Scientist: The target is mitochondrial Cx9C motif-containing protein 4 from Clavispora lusitaniae: MSKPESCDENACKPFACAIQDCLIENGYNESKCTKAIDNLYKCCKQFYEENGPDAASVCCPKFNLLQLKLKQRSLGKIDAELIQSRK

The starting antibody Fv, numbered sequentially along each chain, is: VH: EVQLVQSGAEVKKPGASVKVSCKASGYSSSFDANHWVRQAPGQGLEWIGGIFILSGRAYYRRKFQGRVTMTADTSTSTVYMELSSLRSEDTAVYYCARGGDFFFGGAGNIAYWGQGTLVTVSS VL: DVQVTQSPSSLSASVGDRVTITCRSSQSILYSDGKNRLSWYLHKPGKAPQLLIYDASTRASGVPDRFSGSGSGTDFTLTISSLQPEDFATYYCLQNDGRTFTFGQGTKVEIK

Predicted starting complex, target first:
Amino acid sequence: MSKPESCDENACKPFACAIQDCLIENGYNESKCTKAIDNLYKCCKQFYEENGPDAASVCCPKFNLLQLKLKQRSLGKIDAELIQSRK
Amino acid sequence: EVQLVQSGAEVKKPGASVKVSCKASGYSSSFDANHWVRQAPGQGLEWIGGIFILSGRAYYRRKFQGRVTMTADTSTSTVYMELSSLRSEDTAVYYCARGGDFFFGGAGNIAYWGQGTLVTVSS
Amino acid sequence: DVQVTQSPSSLSASVGDRVTITCRSSQSILYSDGKNRLSWYLHKPGKAPQLLIYDASTRASGVPDRFSGSGSGTDFTLTISSLQPEDFATYYCLQNDGRTFTFGQGTKVEIK
Repeated sequence: MSKPESCDENACKPFACAIQDCLIENGYNESKCTKAIDNLYKCCKQFYEENGPDAASVCCPKFNLLQLKLKQRSLGKIDAELIQSRK
Repeated sequence: EVQLVQSGAEVKKPGASVKVSCKASGYSSSFDANHWVRQAPGQGLEWIGGIFILSGRAYYRRKFQGRVTMTADTSTSTVYMELSSLRSEDTAVYYCARGGDFFFGGAGNIAYWGQGTLVTVSS
Repeated sequence: DVQVTQSPSSLSASVGDRVTITCRSSQSILYSDGKNRLSWYLHKPGKAPQLLIYDASTRASGVPDRFSGSGSGTDFTLTISSLQPEDFATYYCLQNDGRTFTFGQGTKVEIK
């Protein structure tokens, strides 16, 4: 079982930082930060497509939660064929 | 689940500084702020400030502005709080704490707490 | 800064009693995302504080359902529906505005 990847080692770190900056600047009002949040979710989608559903990163929600968030925000879904091709 | 382990008790003289460390282990979102909270003997809980670990940006209660510095070392998952110009009224148990997982809607709460560090300021 | 005031400062109760603690903030903490930024904590001597309720009414993981939170805007309530021996402690509300956090002064719940 692979160990969770630290946020410092994940390509999605800039998107995570952008959310944090936006939350700080807007008093933790997430509704003012939807673009930054969407950008992170898109990056995390690619992370799971490249590394499989058992990968982990503290910058990203876990696979099943990300899939739900992508659906809720109409950002696509994680491509099962890409995940299978890397097995 | 995050576990927070703090450095040991300190005894200091007035005018000195103290630096308390807090090492995190387990899964934790990098969005969550690390908070420092203290309780002086016979008093309630008092929030000192917090640091957003990923950006390094810190916010302090006005009362502590100018005397407290919070820093983070993401490579060791450790945060620090340094309080300077100590007075006897700074005697307290100092807690580090972290918020809940951002992705589960726990932003802005303080869910995980360290064991506390007693700092005693006496001549 | 937002100020928060708890009442009562202390109370005595018996096992099985319903206990109600209130917290009032100096301004509304209901934000445009629909969340009230208020949490409740339990604190026992020699132990770290424990989160009970966040977002005014959401119970933290592992917290018994006898604990409930309610209220919106400026007025908030923590209710313990049937007090248990392990529930005597000091309870704190905590508000946040995204940058700074303010605890209420605490409510000590003592067993008669």

Colleague: Every structure and binding outcome here comes from computation rather than experiment.

Scientist: The first step is H:S28V/H:F52M/H:F103V/L:D97S, with H: and L: marking heavy and light chains and target residues left unprefixed. H:Phe52 rests on Gln20, Ile24 and Tyr28, and H:Phe103 on Leu40, Tyr41 and Cys59 through Pro61. H:Ser28 grazes Val58, and L:Asp97 grazes Gly27. What does this do to binding?

Colleague: It weakens predicted binding, so the start remains the parent, our best design so far. No reliable pose emerges. Losing two aromatic rings may cost packing, but the mutations cannot be separated.

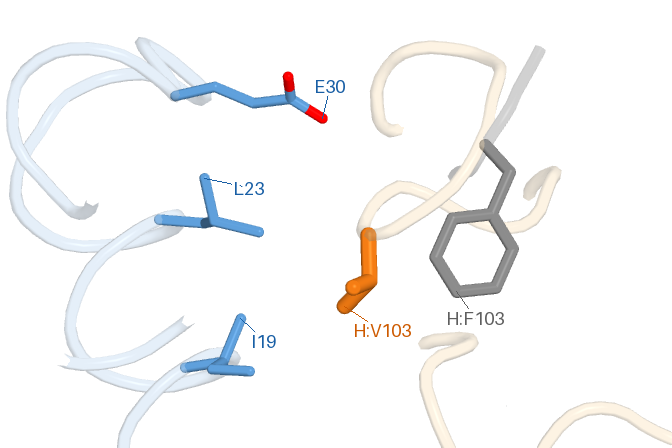
H:F103V near target Ile19, Leu23 and Glu30, with the old binder overlaid on the new pose (old side chain gray, new orange, target blue). In every panel, a dashed line is a polar contact in that particular model; the discussion ignores those that don't recur across predictions.

Scientist: How is the favourability of binding affected by H:G108V, where glycine skims Tyr28?

Colleague: It is essentially unaffected in the prediction, so the parent stays. Valine settles against Tyr28, but contacts lost with Leu23 and Ile24 may offset that.

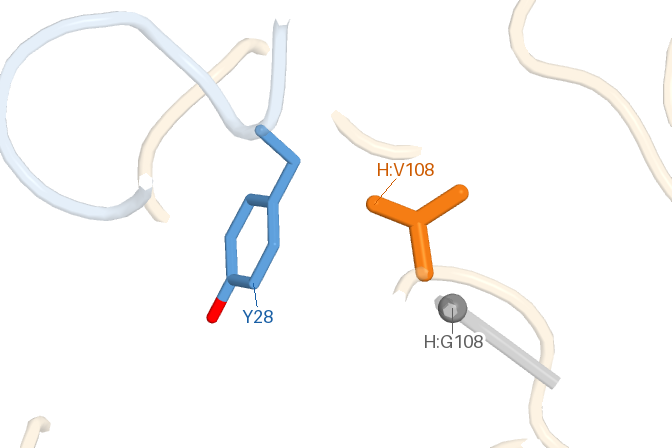
H:G108V beside target Tyr28.

Scientist: Say we introduce H:S29N/H:A58P/H:F104Y. The serine brushes Val58, the alanine has no lasting contact, and the phenylalanine leans on Leu65. Gain, loss, or no real change?

Colleague: No real change is predicted, and none is kept. All three positions behave as before, suggesting Leu65 accepts either ring.

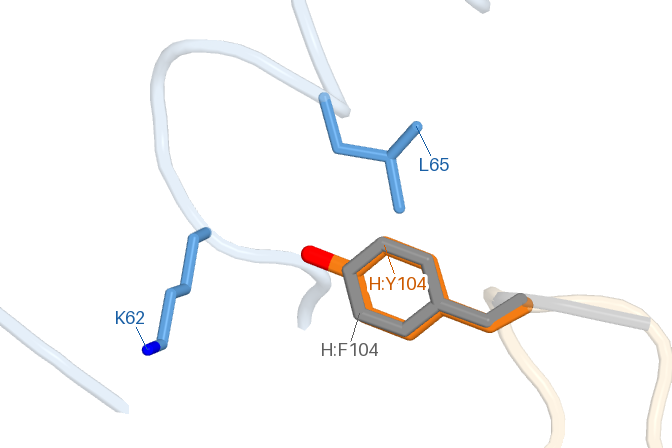
H:F104Y with target Lys62 and Leu65.

Scientist: What does H:I53P do to binding? That isoleucine makes no consistent target contact.

Colleague: It strengthens predicted binding and joins the parent. Proline makes no consistent contact either, though H:Tyr59 gains a hydrogen bond to Tyr28 and H:Tyr27 loses one to Cys60. Proline restricts the backbone, so it may hold CDR-H2 in a useful shape.

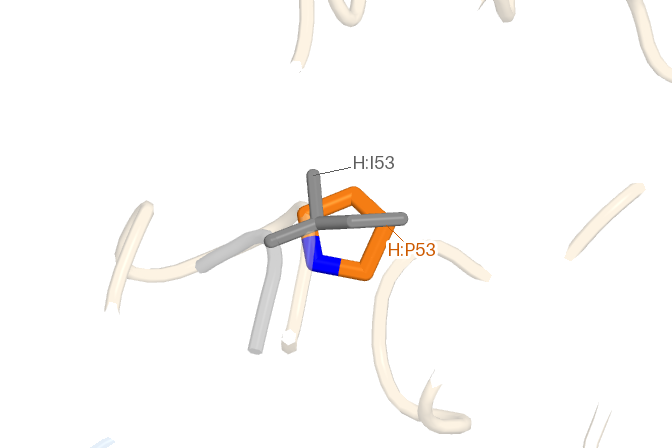
H:I53P, with no target residue close enough to draw.

Scientist: How does H:G99E/L:Y31R/L:G98N affect favourability? H:Gly99 has no regular partner, L:Tyr31 lies against Asn29, and L:Gly98 shares a backbone hydrogen bond with Gly27.

Colleague: Predicted favourability goes up greatly, and all three carry forward. H:Glu99 hydrogen-bonds to Tyr28 and packs against it. L:Arg31 covers Tyr28 and Asn29 and bonds to the backbone of Gly27 and Tyr28, while L:Asn98 only grazes Gly27. Long polar side chains seem to suit this target loop, though the credit belongs to the group.

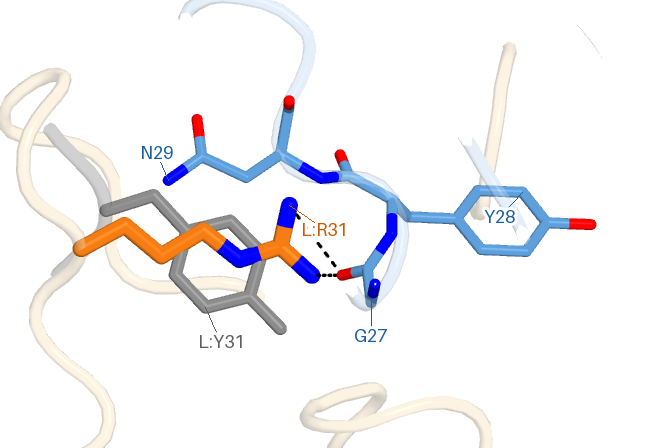
L:Y31R with target Gly27, Tyr28 and Asn29.

Scientist: Suppose we make H:F31N/H:F52M/H:L54W/H:F103L. H:Phe31 packs with Ala16, Ile19 and Leu40, H:Phe52 with Gln20, Leu23, Ile24 and Tyr28, H:Leu54 with Lys13, and H:Phe103 around Tyr41. Gain, loss, or neither?

Colleague: A large predicted loss, so the parent stands. The pose is too uncertain to read, but removing three phenylalanines plausibly strips away much of the hydrophobic contact.

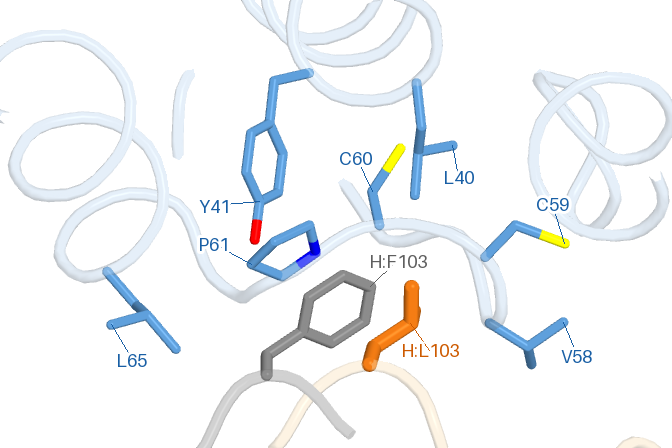
H:F103L with target Leu40, Tyr41, Val58 through Pro61, and Leu65.

Scientist: What does H:S30Y/H:F31Y/L:R99Y do? H:Ser30 skims Gln20, H:Phe31 occupies that same hydrophobic patch, and L:Arg99 brushes Ile24, Glu25 and Gly27.

Colleague: Nothing notable; predicted binding holds steady and the parent stays. H:Tyr30 reaches Val58, H:Tyr31 trades Ile19 for packing and a hydrogen bond at Cys59, and L:Tyr99 lies along Glu25 through Gly27. Losses elsewhere, including the L:Arg31 bond to Gly27, may cancel these additions.

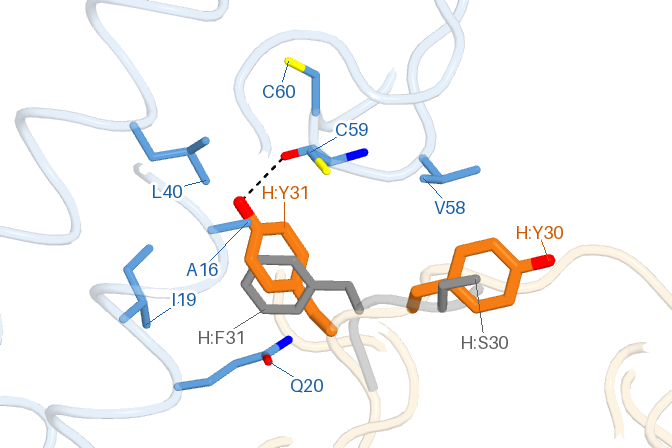
H:S30Y/H:F31Y with target Ala16, Ile19, Gln20, Leu40 and Val58 through Cys60.

Scientist: How is favourability affected by the reversion L:N98G, where asparagine just reaches Gly27?

Colleague: It probably goes down in the prediction, so asparagine stays. Glycine makes only glancing contacts, and L:Arg31 loses its bond to the Tyr28 backbone while gaining one to Asn26. Asparagine may help indirectly by positioning its neighbours.

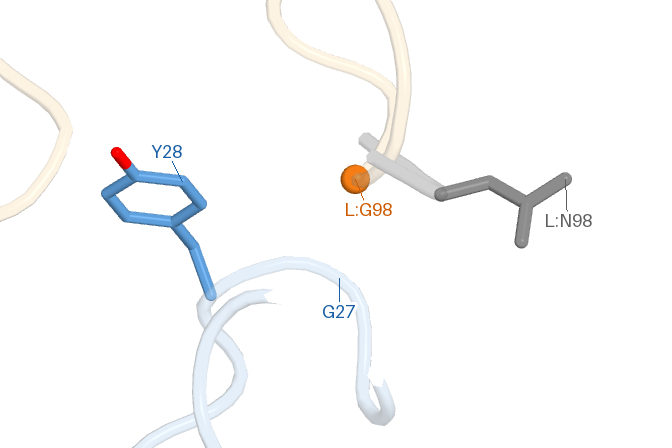
L:N98G beside target Gly27 and Tyr28.

Scientist: Say we engineer H:F52R, replacing the ring over Gln20, Leu23, Ile24 and Tyr28. Gain, loss, or no real change?

Colleague: A predicted loss, so phenylalanine remains. Arginine hydrogen-bonds to Tyr28 but gives up Leu23, and H:Ser55 loses a bond to Gln20. This largely nonpolar patch seems to prefer a ring to a charge.

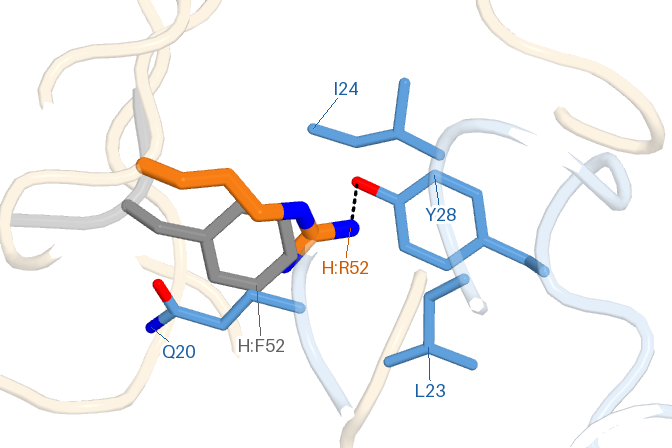
H:F52R with target Gln20, Leu23, Ile24 and Tyr28.

Scientist: What does L:L30Y do, at a leucine without stable target contact?

Colleague: Predicted binding holds steady, and leucine stays. Tyrosine does not engage the target either. Nearby contacts shift, including a new salt bridge from L:Arg37 to Glu30, with no evident net benefit.

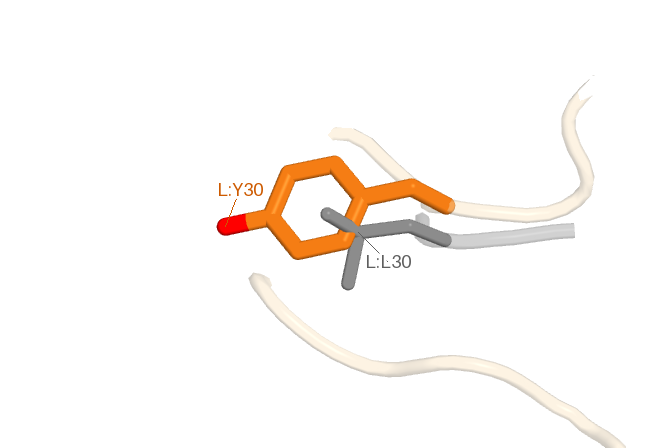
L:L30Y, with no target residue near enough to show.

Scientist: How does favourability respond to H:S28T/H:N34T/H:F104R/L:R99I? The first two positions lack regular contacts, H:Phe104 leans on Leu65, and L:Arg99 skims Ile24, Glu25 and Gly27.

Colleague: It goes up in the prediction, giving a new parent. L:Ile99 nestles against Ile24 and Tyr28, H:Arg104 retains Leu65, H:Thr28 grazes Val58, and H:Thr34 remains unengaged. Isoleucine's hydrophobic fit is a plausible reason, though it is not isolated.

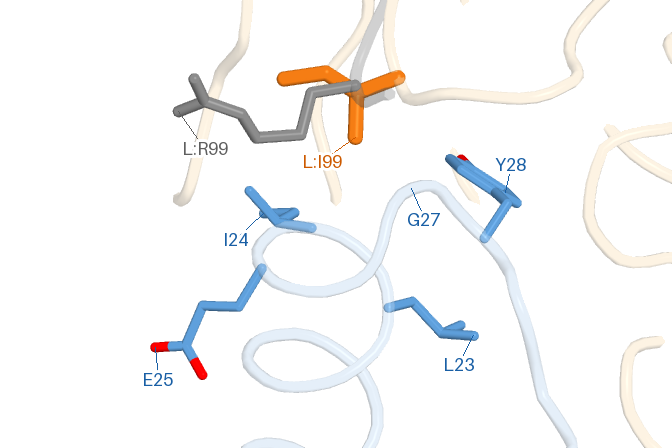
L:R99I with target Leu23, Ile24, Glu25, Gly27 and Tyr28.

Scientist: Take H:R57V, where arginine forms a salt bridge with Asp21 and rests on Ile24. Gain, loss, or neither?

Colleague: A predicted loss, so arginine stays. Valine keeps Ile24 but cannot pair with Asp21, which suggests the charge matters.

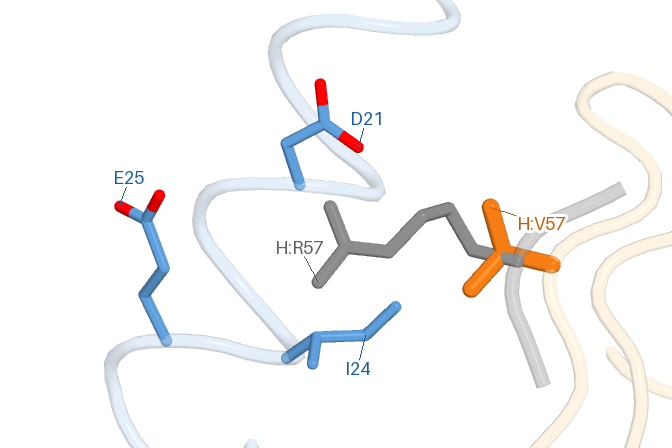
H:R57V with target Asp21, Ile24 and Glu25.

Scientist: What does H:S29A/H:S30R/L:R31W/L:F101L do? Both serines brush Val58, L:Arg31 bonds to the Tyr28 backbone and touches Asn29, and L:Phe101 sits against Tyr28.

Colleague: It weakens predicted binding and is dropped. H:Arg30 gains a salt bridge with Glu9, but L:Trp31 packs without the hydrogen bond, and H:Ala29 and L:Leu101 disengage. A looser hold on Tyr28 may outweigh the new charge pair.

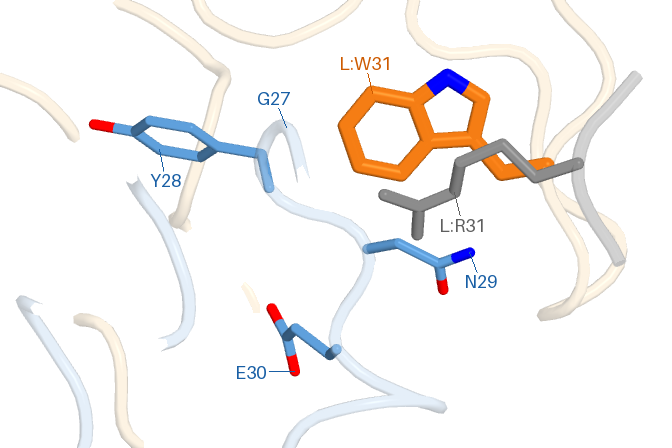
L:R31W with target Gly27 through Glu30.

Scientist: How does H:E99L/H:R104Y/L:D97Y/L:N98G affect favourability? H:Glu99 bonds to Tyr28, H:Arg104 meets Leu65, and both light-chain residues graze Gly27.

Colleague: Predicted favourability goes down, leaving the parent in place. H:Leu99 loses Tyr28, and the H:Tyr59 bond to it also disappears. H:Tyr104 keeps Leu65, while the light-chain replacements merely skim Gly27 and Tyr28. The lost hydrogen bonds are a likely cause, and L:N98G may contribute.

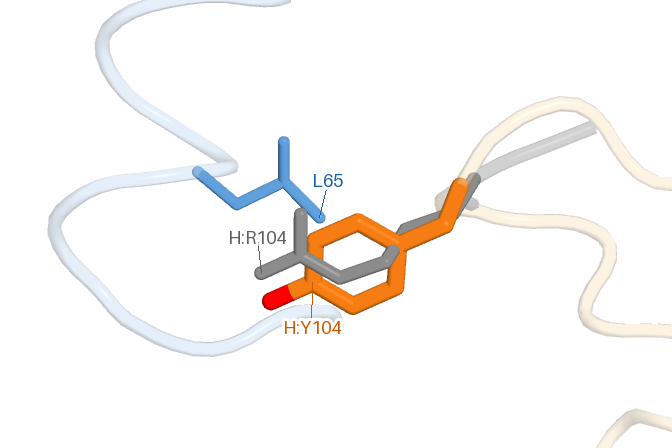
H:R104Y beside target Leu65.

Scientist: Say we add H:T28S/L:N96H/L:T100I. H:Thr28 brushes Val58, L:Asn96 brushes Gly27 and Tyr28, and L:Thr100 has no lasting contact. Gain, loss, or no real change?

Colleague: No real change is predicted, so none is kept. Histidine makes the same light contacts and the other two make no steady ones, as fits peripheral positions. L:Arg31 loses its contacts with Tyr28 and Asn29, and why that costs so little is unclear.

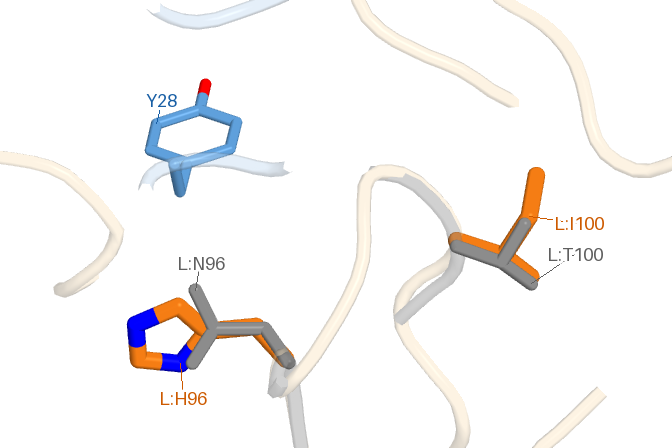
L:N96H/L:T100I with target Tyr28.

Scientist: What does H:S55E/H:F103W/L:R31K do? H:Ser55 touches Cys17 and bonds twice to Gln20, H:Phe103 spans Leu40, Tyr41 and Cys59 through Pro61, and L:Arg31 bonds to the Tyr28 backbone.

Colleague: It greatly weakens predicted binding, and the parent stays. H:Glu55 loses both Gln20 bonds, and H:Phe31 loses its own. H:Trp103 keeps most contacts but not Cys59, and L:Lys31 bonds to the Gly27 backbone instead. Disruption around Gln20 may be responsible, as may tryptophan's bulk.

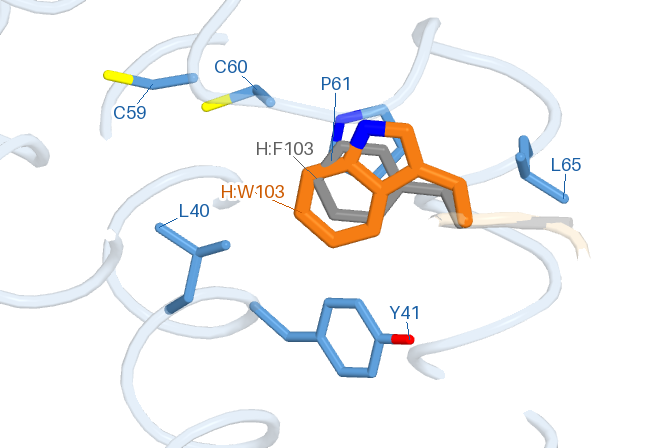
H:F103W with target Leu40, Tyr41, Cys59 through Pro61, and Leu65.

Scientist: Which variant ranks highest overall?

Colleague: The one carrying H:I53P, H:G99E/L:Y31R/L:G98N and H:S28T/H:N34T/H:F104R/L:R99I. It has a confidently modelled interface and far better predicted binding than the start: VH: EVQLVQSGAEVKKPGASVKVSCKASGYTSSFDATHWVRQAPGQGLEWIGGIFPLSGRAYYRRKFQGRVTMTADTSTSTVYMELSSLRSEDTAVYYCAREGDFFRGGAGNIAYWGQGTLVTVSS VL: DVQVTQSPSSLSASVGDRVTITCRSSQSILRSDGKNRLSWYLHKPGKAPQLLIYDASTRASGVPDRFSGSGSGTDFTLTISSLQPEDFATYYCLQNDNITFTFGQGTKVEIK

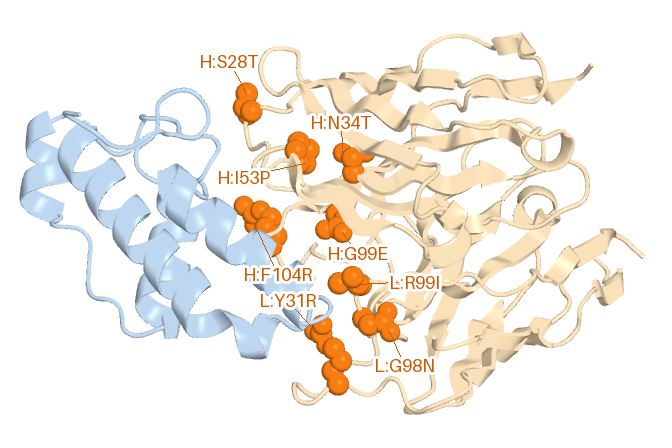
The final complex, target pale blue and binder pale orange, with side chains that differ from the start as orange spheres.

Scientist: What does this target want from a binder?

Colleague: The predictions favor hydrophobic cover for its helices: H:Phe31 and H:Phe102 around Ile19, H:Leu54 around Ala16, H:Phe52 on Leu23 and Ile24, and H:Phe103 between Leu40, Tyr41 and the Cys59 loop. Alongside these, they favor small, polar H:Ser55 at Gln20 and positive H:Arg57 at Asp21.

They also favor surrounding Tyr28, with hydrogen bonds from H:Tyr59, H:Glu99 and L:Arg31 and nonpolar packing from L:Ile99 and L:Phe101. H:Pro53, and probably L:Asn98, appear to help indirectly, while Leu65 accepts either a ring or arginine.

Avoid a charge in place of H:Phe52 or losing the Asp21 salt bridge. Evidence from grouped mutations also argues against resizing H:Phe103, enlarging H:Ser55 or removing partners of Tyr28.